Client: What is the target, and how does the starting design sit on it?

The gliding motility regulatory protein from Burkholderiales, possibly one domain of it: MTNSSDVLTTQQAARILGLSTTSVQKMVISGELEAWVTPGGHRRIFRSAIDKLVQSRGTAAPSESGARPMRVLLAEDDPVQVAYFQALLARGGHEVALTVAGDASQALIQLERQRPDLVVTDLMMTPFDGYHLINAMAQEQAYQSIEVIVLTALTRKEVDEDGRLPNWVTLYQKPLQAERLLGYLDALATRLNRNGQFIHAPAQPKRGPAA

The starting minibinder, 94 residues long: DDDERFDFQDKDLEPAFKKLMEEVKERLGDDFDFDFEKYDEKLWKIFKRMPKEFQGFTFEELVEIFIFIILYIKQRRNGREFDYRIRARRRRRQ

In silico complex, binder last:
Amino acid sequence: MTNSSDVLTTQQAARILGLSTTSVQKMVISGELEAWVTPGGHRRIFRSAIDKLVQSRGTAAPSESGARPMRVLLAEDDPVQVAYFQALLARGGHEVALTVAGDASQALIQLERQRPDLVVTDLMMTPFDGYHLINAMAQEQAYQSIEVIVLTALTRKEVDEDGRLPNWVTLYQKPLQAERLLGYLDALATRLNRNGQFIHAPAQPKRGPAA
Amino acid sequence: DDDERFDFQDKDLEPAFKKLMEEVKERLGDDFDFDFEKYDEKLWKIFKRMPKEFQGFTFEELVEIFIFIILYIKQRRNGREFDYRIRARRRRRQ
Repeated sequence: MTNSSDVLTTQQAARILGLSTTSVQKMVISGELEAWVTPGGHRRIFRSAIDKLVQSRGTAAPSESGARPMRVLLAEDDPVQVAYFQALLARGGHEVALTVAGDASQALIQLERQRPDLVVTDLMMTPFDGYHLINAMAQEQAYQSIEVIVLTALTRKEVDEDGRLPNWVTLYQKPLQAERLLGYLDALATRLNRNGQFIHAPAQPKRGPAA
Repeated sequence: DDDERFDFQDKDLEPAFKKLMEEVKERLGDDFDFDFEKYDEKLWKIFKRMPKEFQGFTFEELVEIFIFIILYIKQRRNGREFDYRIRARRRRRQ
């Protein structure tokens, strides 16, 4: 049972939830967070329990401004690149719901299910590459509001000679620089908020009178 | 200094990797369902690949990254998509 699920320590869960470890321990004892106890007496909290708690707070109690996380779909099959991207996001100030798909076919399934705000895709994936994903997005009106970043190890000459990359996607070369990604997310969050999406913003000063 | 940076240019990386994996195993716990012996060579190759991507990360950050990688590998082998919620963090200057 426990060997099929992601599990977290109390300290890791507290970081994710923004709570004290004492609060997380109380939630485990009360049954609000599903967890198990190791033979050594340590608590391990199921990732699914954390996800349920985060989702129920987002749907049941909009008194916290009604804000939602930015939804990002990463299409990447290399676990090193996935871990790197996650680490860059963790250094930022935005709350992000990150979904990872290992090829273009899986990404298309998640695109429809999650309706992300941003797709970040590698061009070099197997069996279906990032061009398949980009082309599918371009042909569907429902996806036209979704921003696309392409990450590639290809040189600019290689991309230009291929000629398949449309002009509406943003291209970054690997390795992705933190300031480029986080600056993009700042701008995206602002655009989404202007369009009424209520993205959870970093702590910023209140704006003055209506501009 | 609270912020020990990894230097991937150190020619003897094997002791650093073993120290990293000991801490990862301790945090995941003895009954965590993952075959570390089966994946030892893969994790070692991942560690050696990372100097450009992870140059300047602290030991603590690398521990968290490898926990993430292990959870990702485990979840993907079970045929599940990997979903993760990243909470907003304030910038740290420590």

Consultant: All structures and binding outcomes here are computed, not measured. The binder's second and third helices cover the target helix running from P79 to R91, with salt bridges from binder R49 to target D78 and binder E61 to target R91. A binder strand lies against target L98 and V100.

Client: What does R80E/R85K do?

Consultant: Predicted affinity is about level, so the starting design remains the template, the best so far. Binder loop position 80 has no lasting target contact with either charge. On the strand, lysine keeps the positive charge at 85 and sits only a little more snugly against target A97.

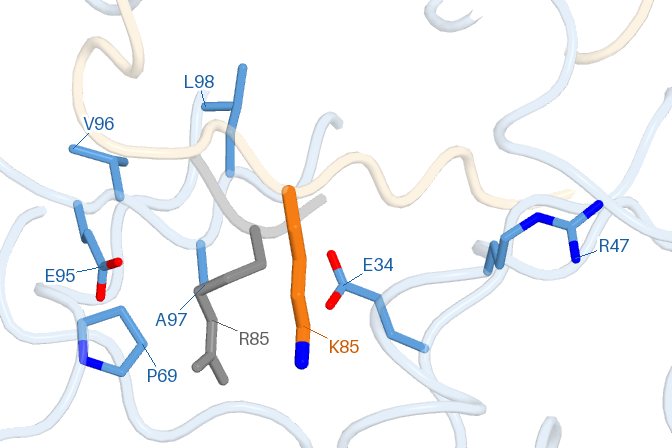
Binder change R85K near target E95, V96 and A97, with the old side chain gray, the new one orange and target residues blue. These views use one predicted model apiece and draw its polar contacts as dashes; the discussion ignores those that don't recur across predictions.

Client: And E81I/I86V?

Consultant: It outperforms in silico and becomes the template. Binder loop residue 81 trades a hydrogen bond to target Q110 and a salt bridge to R113 for nonpolar contact with A101 and Q110. The smaller valine on the binder strand meets target L89 and V96, forming a backbone hydrogen bond with V96, while binder R85 gains a salt bridge to target E95. Closer strand pairing may explain the gain, but neither change is isolated.

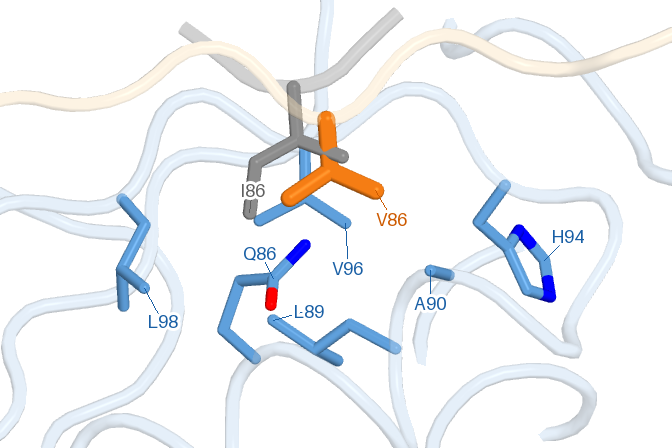
Binder change I86V near target L89, V96 and L98.

Client: What about F54D/I69Y?

Consultant: The predicted effect is strongly negative, and the binder cannot be placed reliably, so the template stays. In its helices, F54 covers target V80, A83 and Y84, and I69 touches A83. A charge on that nonpolar patch or a bulky ring beside it could each disrupt the fit.

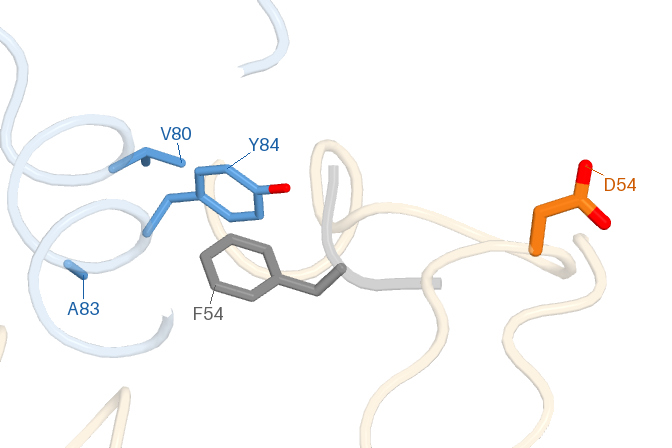
Binder change F54D, laid onto the template's pose, near target V80, A83 and Y84.

Client: How does D83E fare?

Consultant: Predicted affinity rises, and the change is kept. This binder strand residue switches its hydrogen bond from target T99 to Q114 as the pose shifts. The charge is the same, so glutamate's extra reach is a plausible reason.

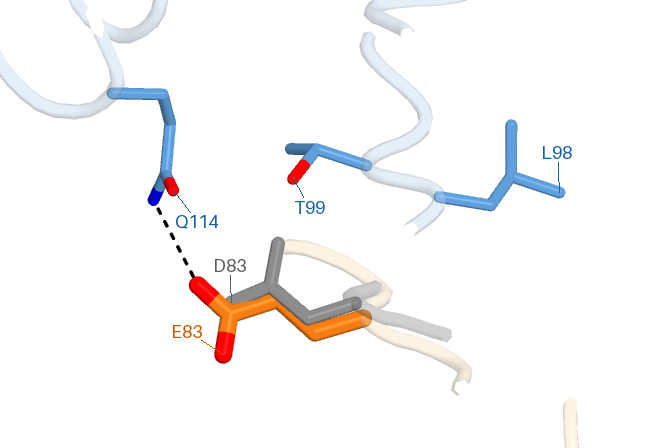
Binder change D83E, with the old binder laid onto the new pose, near target T99 and Q114.

Client: And F82P/E83T, on that strand?

Consultant: This variant underperforms in silico and is dropped. Proline keeps a backbone hydrogen bond with target V100 but loses the phenyl ring's contact with it. Threonine gives up the bond to target Q114 and only grazes L98 and T99. Either loss could matter.

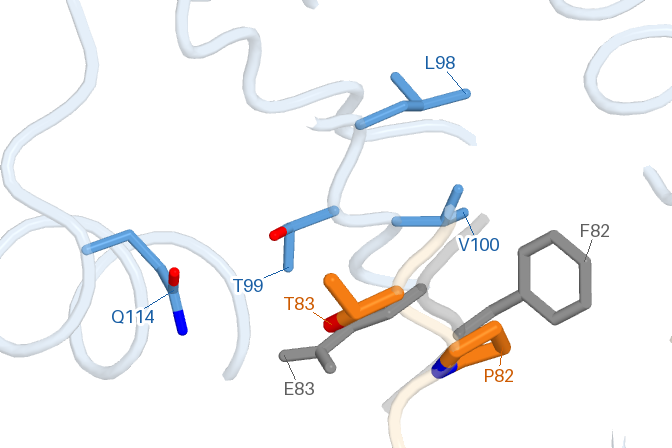
Binder changes F82P/E83T near target T99, V100 and Q114.

Client: What happens with F32I/T58I/K74L/R93M?

Consultant: It is predicted to destabilize the complex, so the template stands. Binder loop positions 32 and 58 and helix position 74 make no lasting target contact before or after. R93M, in the last helix, removes a positive charge near target K206, which should if anything help. These contacts don't explain the result.

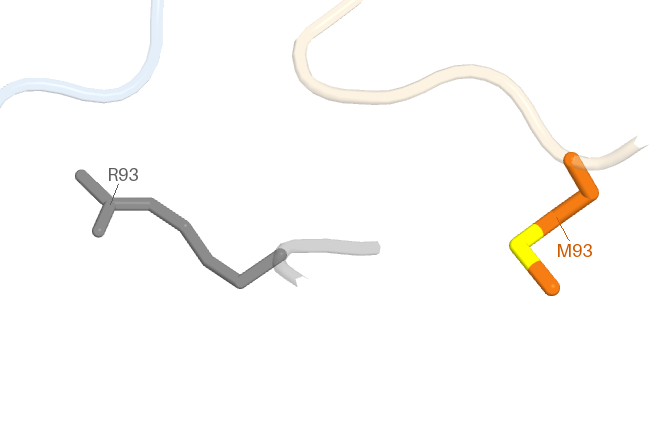
Binder change R93M, with the old binder laid onto the new pose and no target residue close enough to draw.

Client: What about R89Q/R91P?

Consultant: The predicted effect is neutral, and neither is adopted. Both sit in the binder's last helix. Position 89 skims target A90 and G92 either way, and 91 loses a faint touch on target P205, so there seems little to lose.

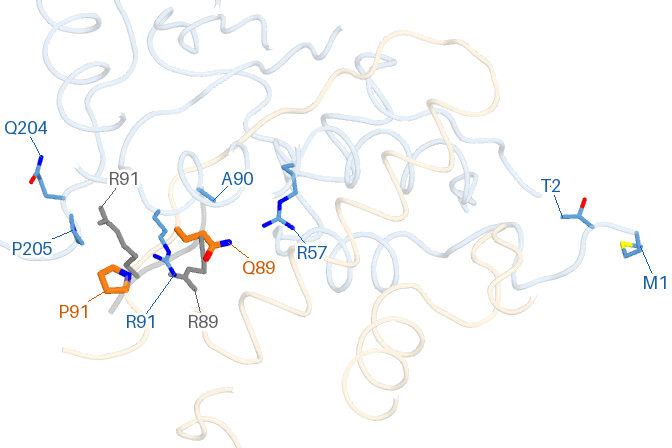
Binder changes R89Q/R91P near target A90, R91 and P205.

Client: And E83T alone?

Consultant: It performs about as well as the template in silico, and E83 stays. The hydrogen bond to target Q114 disappears, so that bond appears dispensable and is unlikely to fully explain the D83E result. This also points to proline, alone or in combination, as the problem in F82P/E83T.

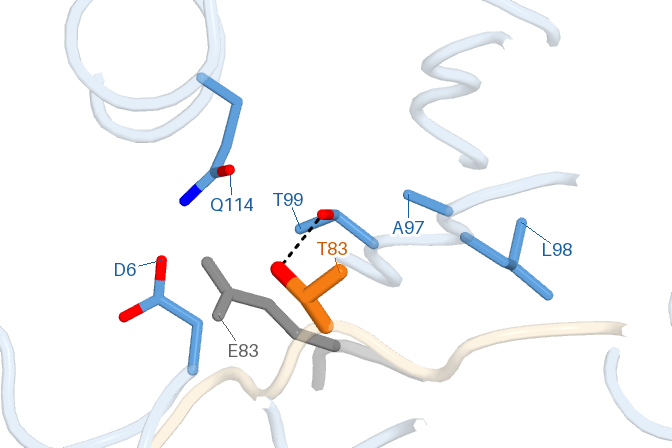
Binder change E83T, with the old binder laid onto the new pose, near target L98, T99 and Q114.

Client: How about E53Y/A88P?

Consultant: The pair is predicted to stabilize the complex and is carried forward. In the binder's second helix, tyrosine keeps glutamate's contact with target V80 and hydrogen bond to Q81, while lying more fully against Q81. Proline, in the loop after the strand, settles against target G93 and H94, which alanine only brushes. Added surface at either site may outweigh the lost salt bridge from binder E61 to target R91.

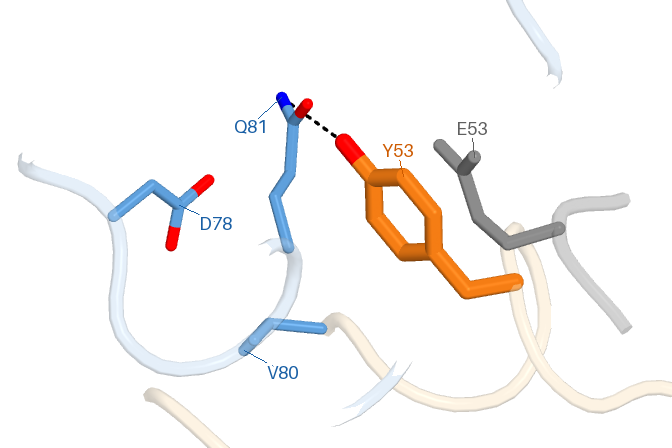
Binder change E53Y near target D78, V80 and Q81.

Client: What does L28K/D31F/Y53H/F54T give?

Consultant: Predicted affinity falls, and the template is unchanged. Binder K28, in the first helix, and F31, in the following loop, make new contacts around target I16. However, binder H53 loses tyrosine's hold on target V80 and Q81, and T54 leaves A83 and Y84. Losing the two large rings probably costs more than the new contacts supply.

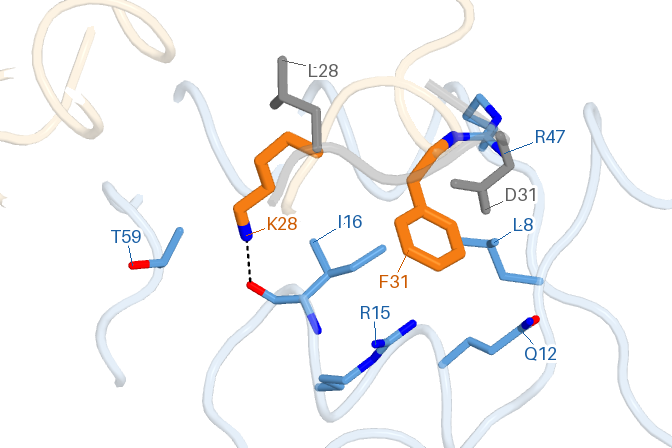
Binder changes D31F/L28K, with the old binder laid onto the new pose, near target L8, Q12, I16 and R47.

Client: And F54L/I81E?

Consultant: It underperforms by a wide margin in silico and is set aside. Binder L54 still touches target Y84 but no longer A83. Binder E81 regains the salt bridge to target R113 but loses contact with V100 and A101. Nonpolar coverage seems worth more than that charge pair, though the blame cannot be divided.

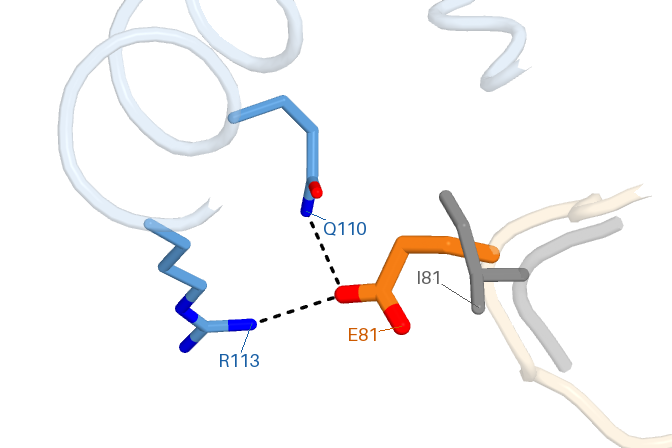
Binder change I81E, with the old binder laid onto the new pose, near target Q110 and R113.

Client: What about E64N/Y84I/R89L/R91L?

Consultant: The predicted effect is positive, making this the template. Binder helix position 64, previously out of contact, now touches target I29 and hydrogen-bonds to R43. Isoleucine, a good strand former, keeps the backbone bond from 84 to target L98 and the contact with S30, trading Q86 for K26 and the L98 side chain. Binder L89 keeps arginine's contacts with target A90, and L91 just grazes A203. Binder R27 also reaches target Q25 and V37. Broader engagement of this second surface may be the benefit, though no single change can be credited.

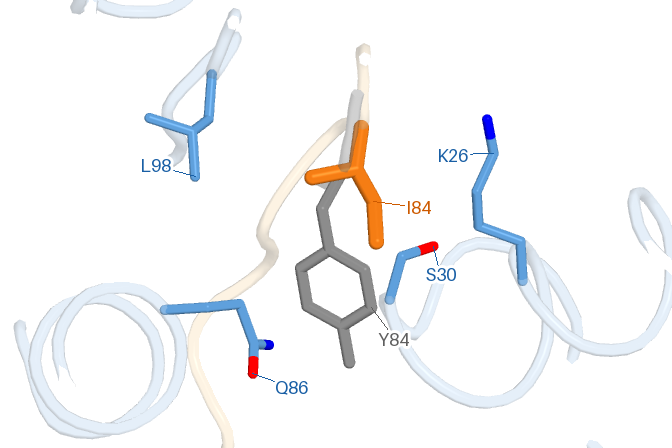
Binder change Y84I near target K26, S30, Q86 and L98.

Client: How does L71K/F82P do?

Consultant: It is predicted to destabilize the complex and is not kept. Binder L71, in the third helix, rests against target T22, Q25 and K26, whereas lysine makes no lasting contact, perhaps repelled by K26. Binder P82 holds target V100 but also loses K26.

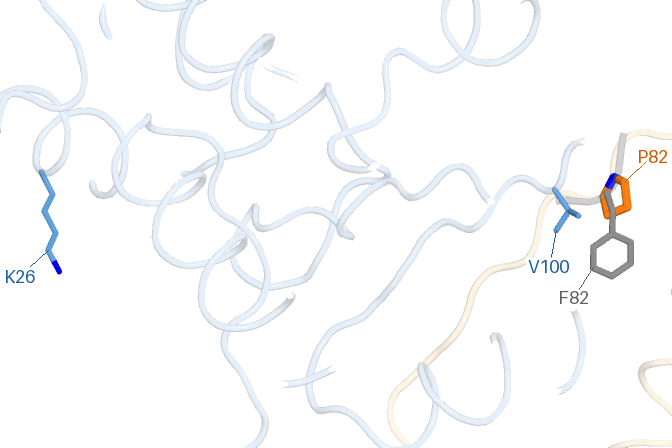
Binder change F82P near target K26 and V100.

Client: And F82P/E83T on this template?

Consultant: Predicted affinity falls sharply, so the template holds. Binder P82 retains only its backbone bond to target V100, losing the ring's contacts with K26 and V100. Binder T83 hydrogen-bonds to target T99, but the backbone bond from 83 to target K26 is gone. The strand seems to lose its grip on that helix.

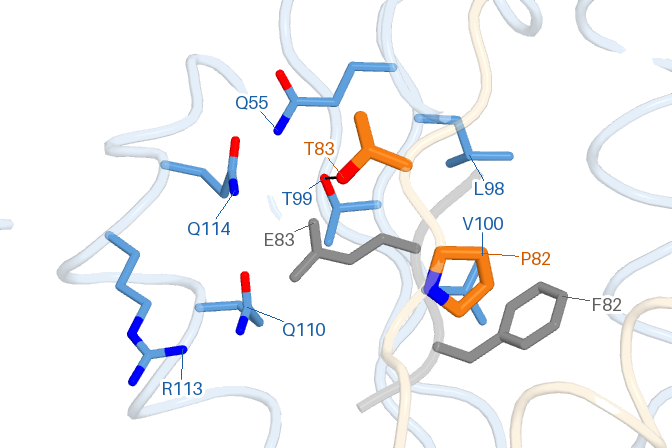
Binder changes E83T/F82P near target T99, V100 and Q114.

Client: What about F82L?

Consultant: It underperforms in silico, and F82 stays. Leucine preserves both the backbone bond and the side-chain contact with target V100 but misses K26, and binder R27 loses its contacts as the pose shifts. This single change suggests that being hydrophobic is not enough here, and that the ring's size or shape matters.

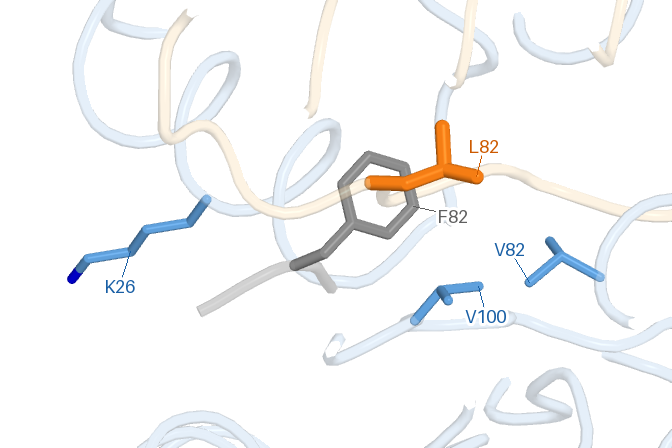
Binder change F82L near target K26, V82 and V100.

Client: And E83T/R85I?

Consultant: The predicted effect is negative, so neither is retained. Binder I85 touches target E95 and A97 but loses arginine's salt bridge to E95 and the backbone bond to S30. Binder T83 bonds to target T99 and R47 instead of K26. The lost charge pair is a plausible cause, but E83T is neutral only on an earlier template and may contribute.

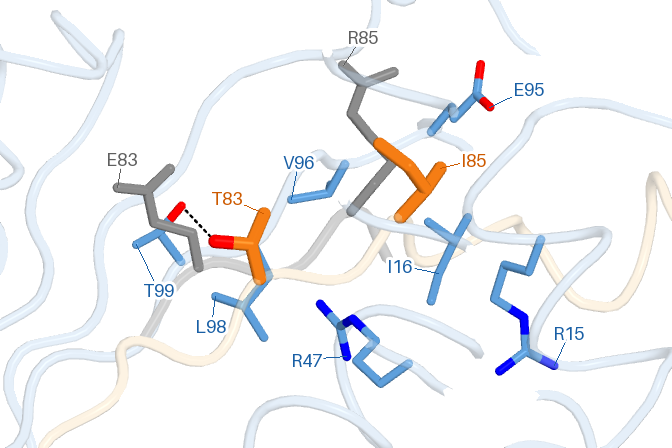
Binder changes R85I/E83T, with the old binder laid onto the new pose, near target R47, E95 and T99.

Client: Which design is best overall?

Consultant: The one carrying E53Y/E64N/E81I/D83E/Y84I/I86V/A88P/R89L/R91L. It far outperforms the start in silico, and its interface is predicted with confidence.

Its sequence: DDDERFDFQDKDLEPAFKKLMEEVKERLGDDFDFDFEKYDEKLWKIFKRMPKYFQGFTFEELVNIFIFIILYIKQRRNGRIFEIRVRPLRLRRQ

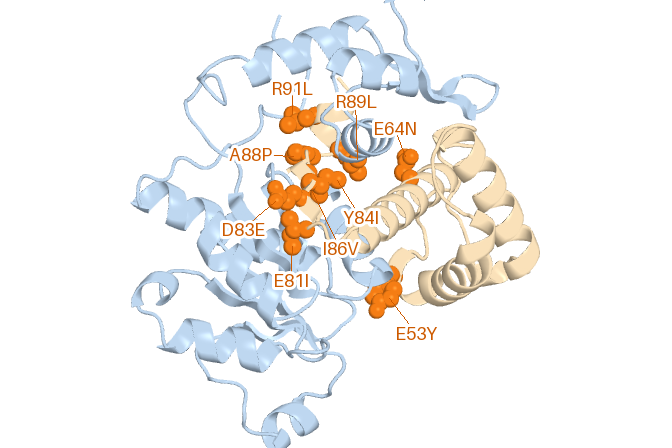
The whole final complex, with the target pale blue, the binder pale orange and side chains that differ from the start as orange spheres.

Client: So what does this target want from a binder?

Consultant: The predictions favor covering three neighboring surfaces. Over the target helix bearing V80, A83 and Y84, they favor aromatic binder residues at 53 and 54, supported by F68, I69 and Y72.

Along target V96 to V100, they favor a binder strand paired through its backbone, with phenylalanine at 82 and branched nonpolar residues at 84 and 86, flanked by isoleucine at 81 and proline at 88. Glutamate is preferred to aspartate at binder 83, and arginine at 85 complements target E95.

Against target T22 to S30, they favor binder L71 and the F82 ring, with neutral, polar N64 reaching target R43.

They disfavor proline or leucine at binder 82, and variants that shrink 54 or put a charge at 54, 71 or 81. Most of these preferences come from combined changes, so only those for E83 over aspartate and F82 over leucine rest on a direct single comparison.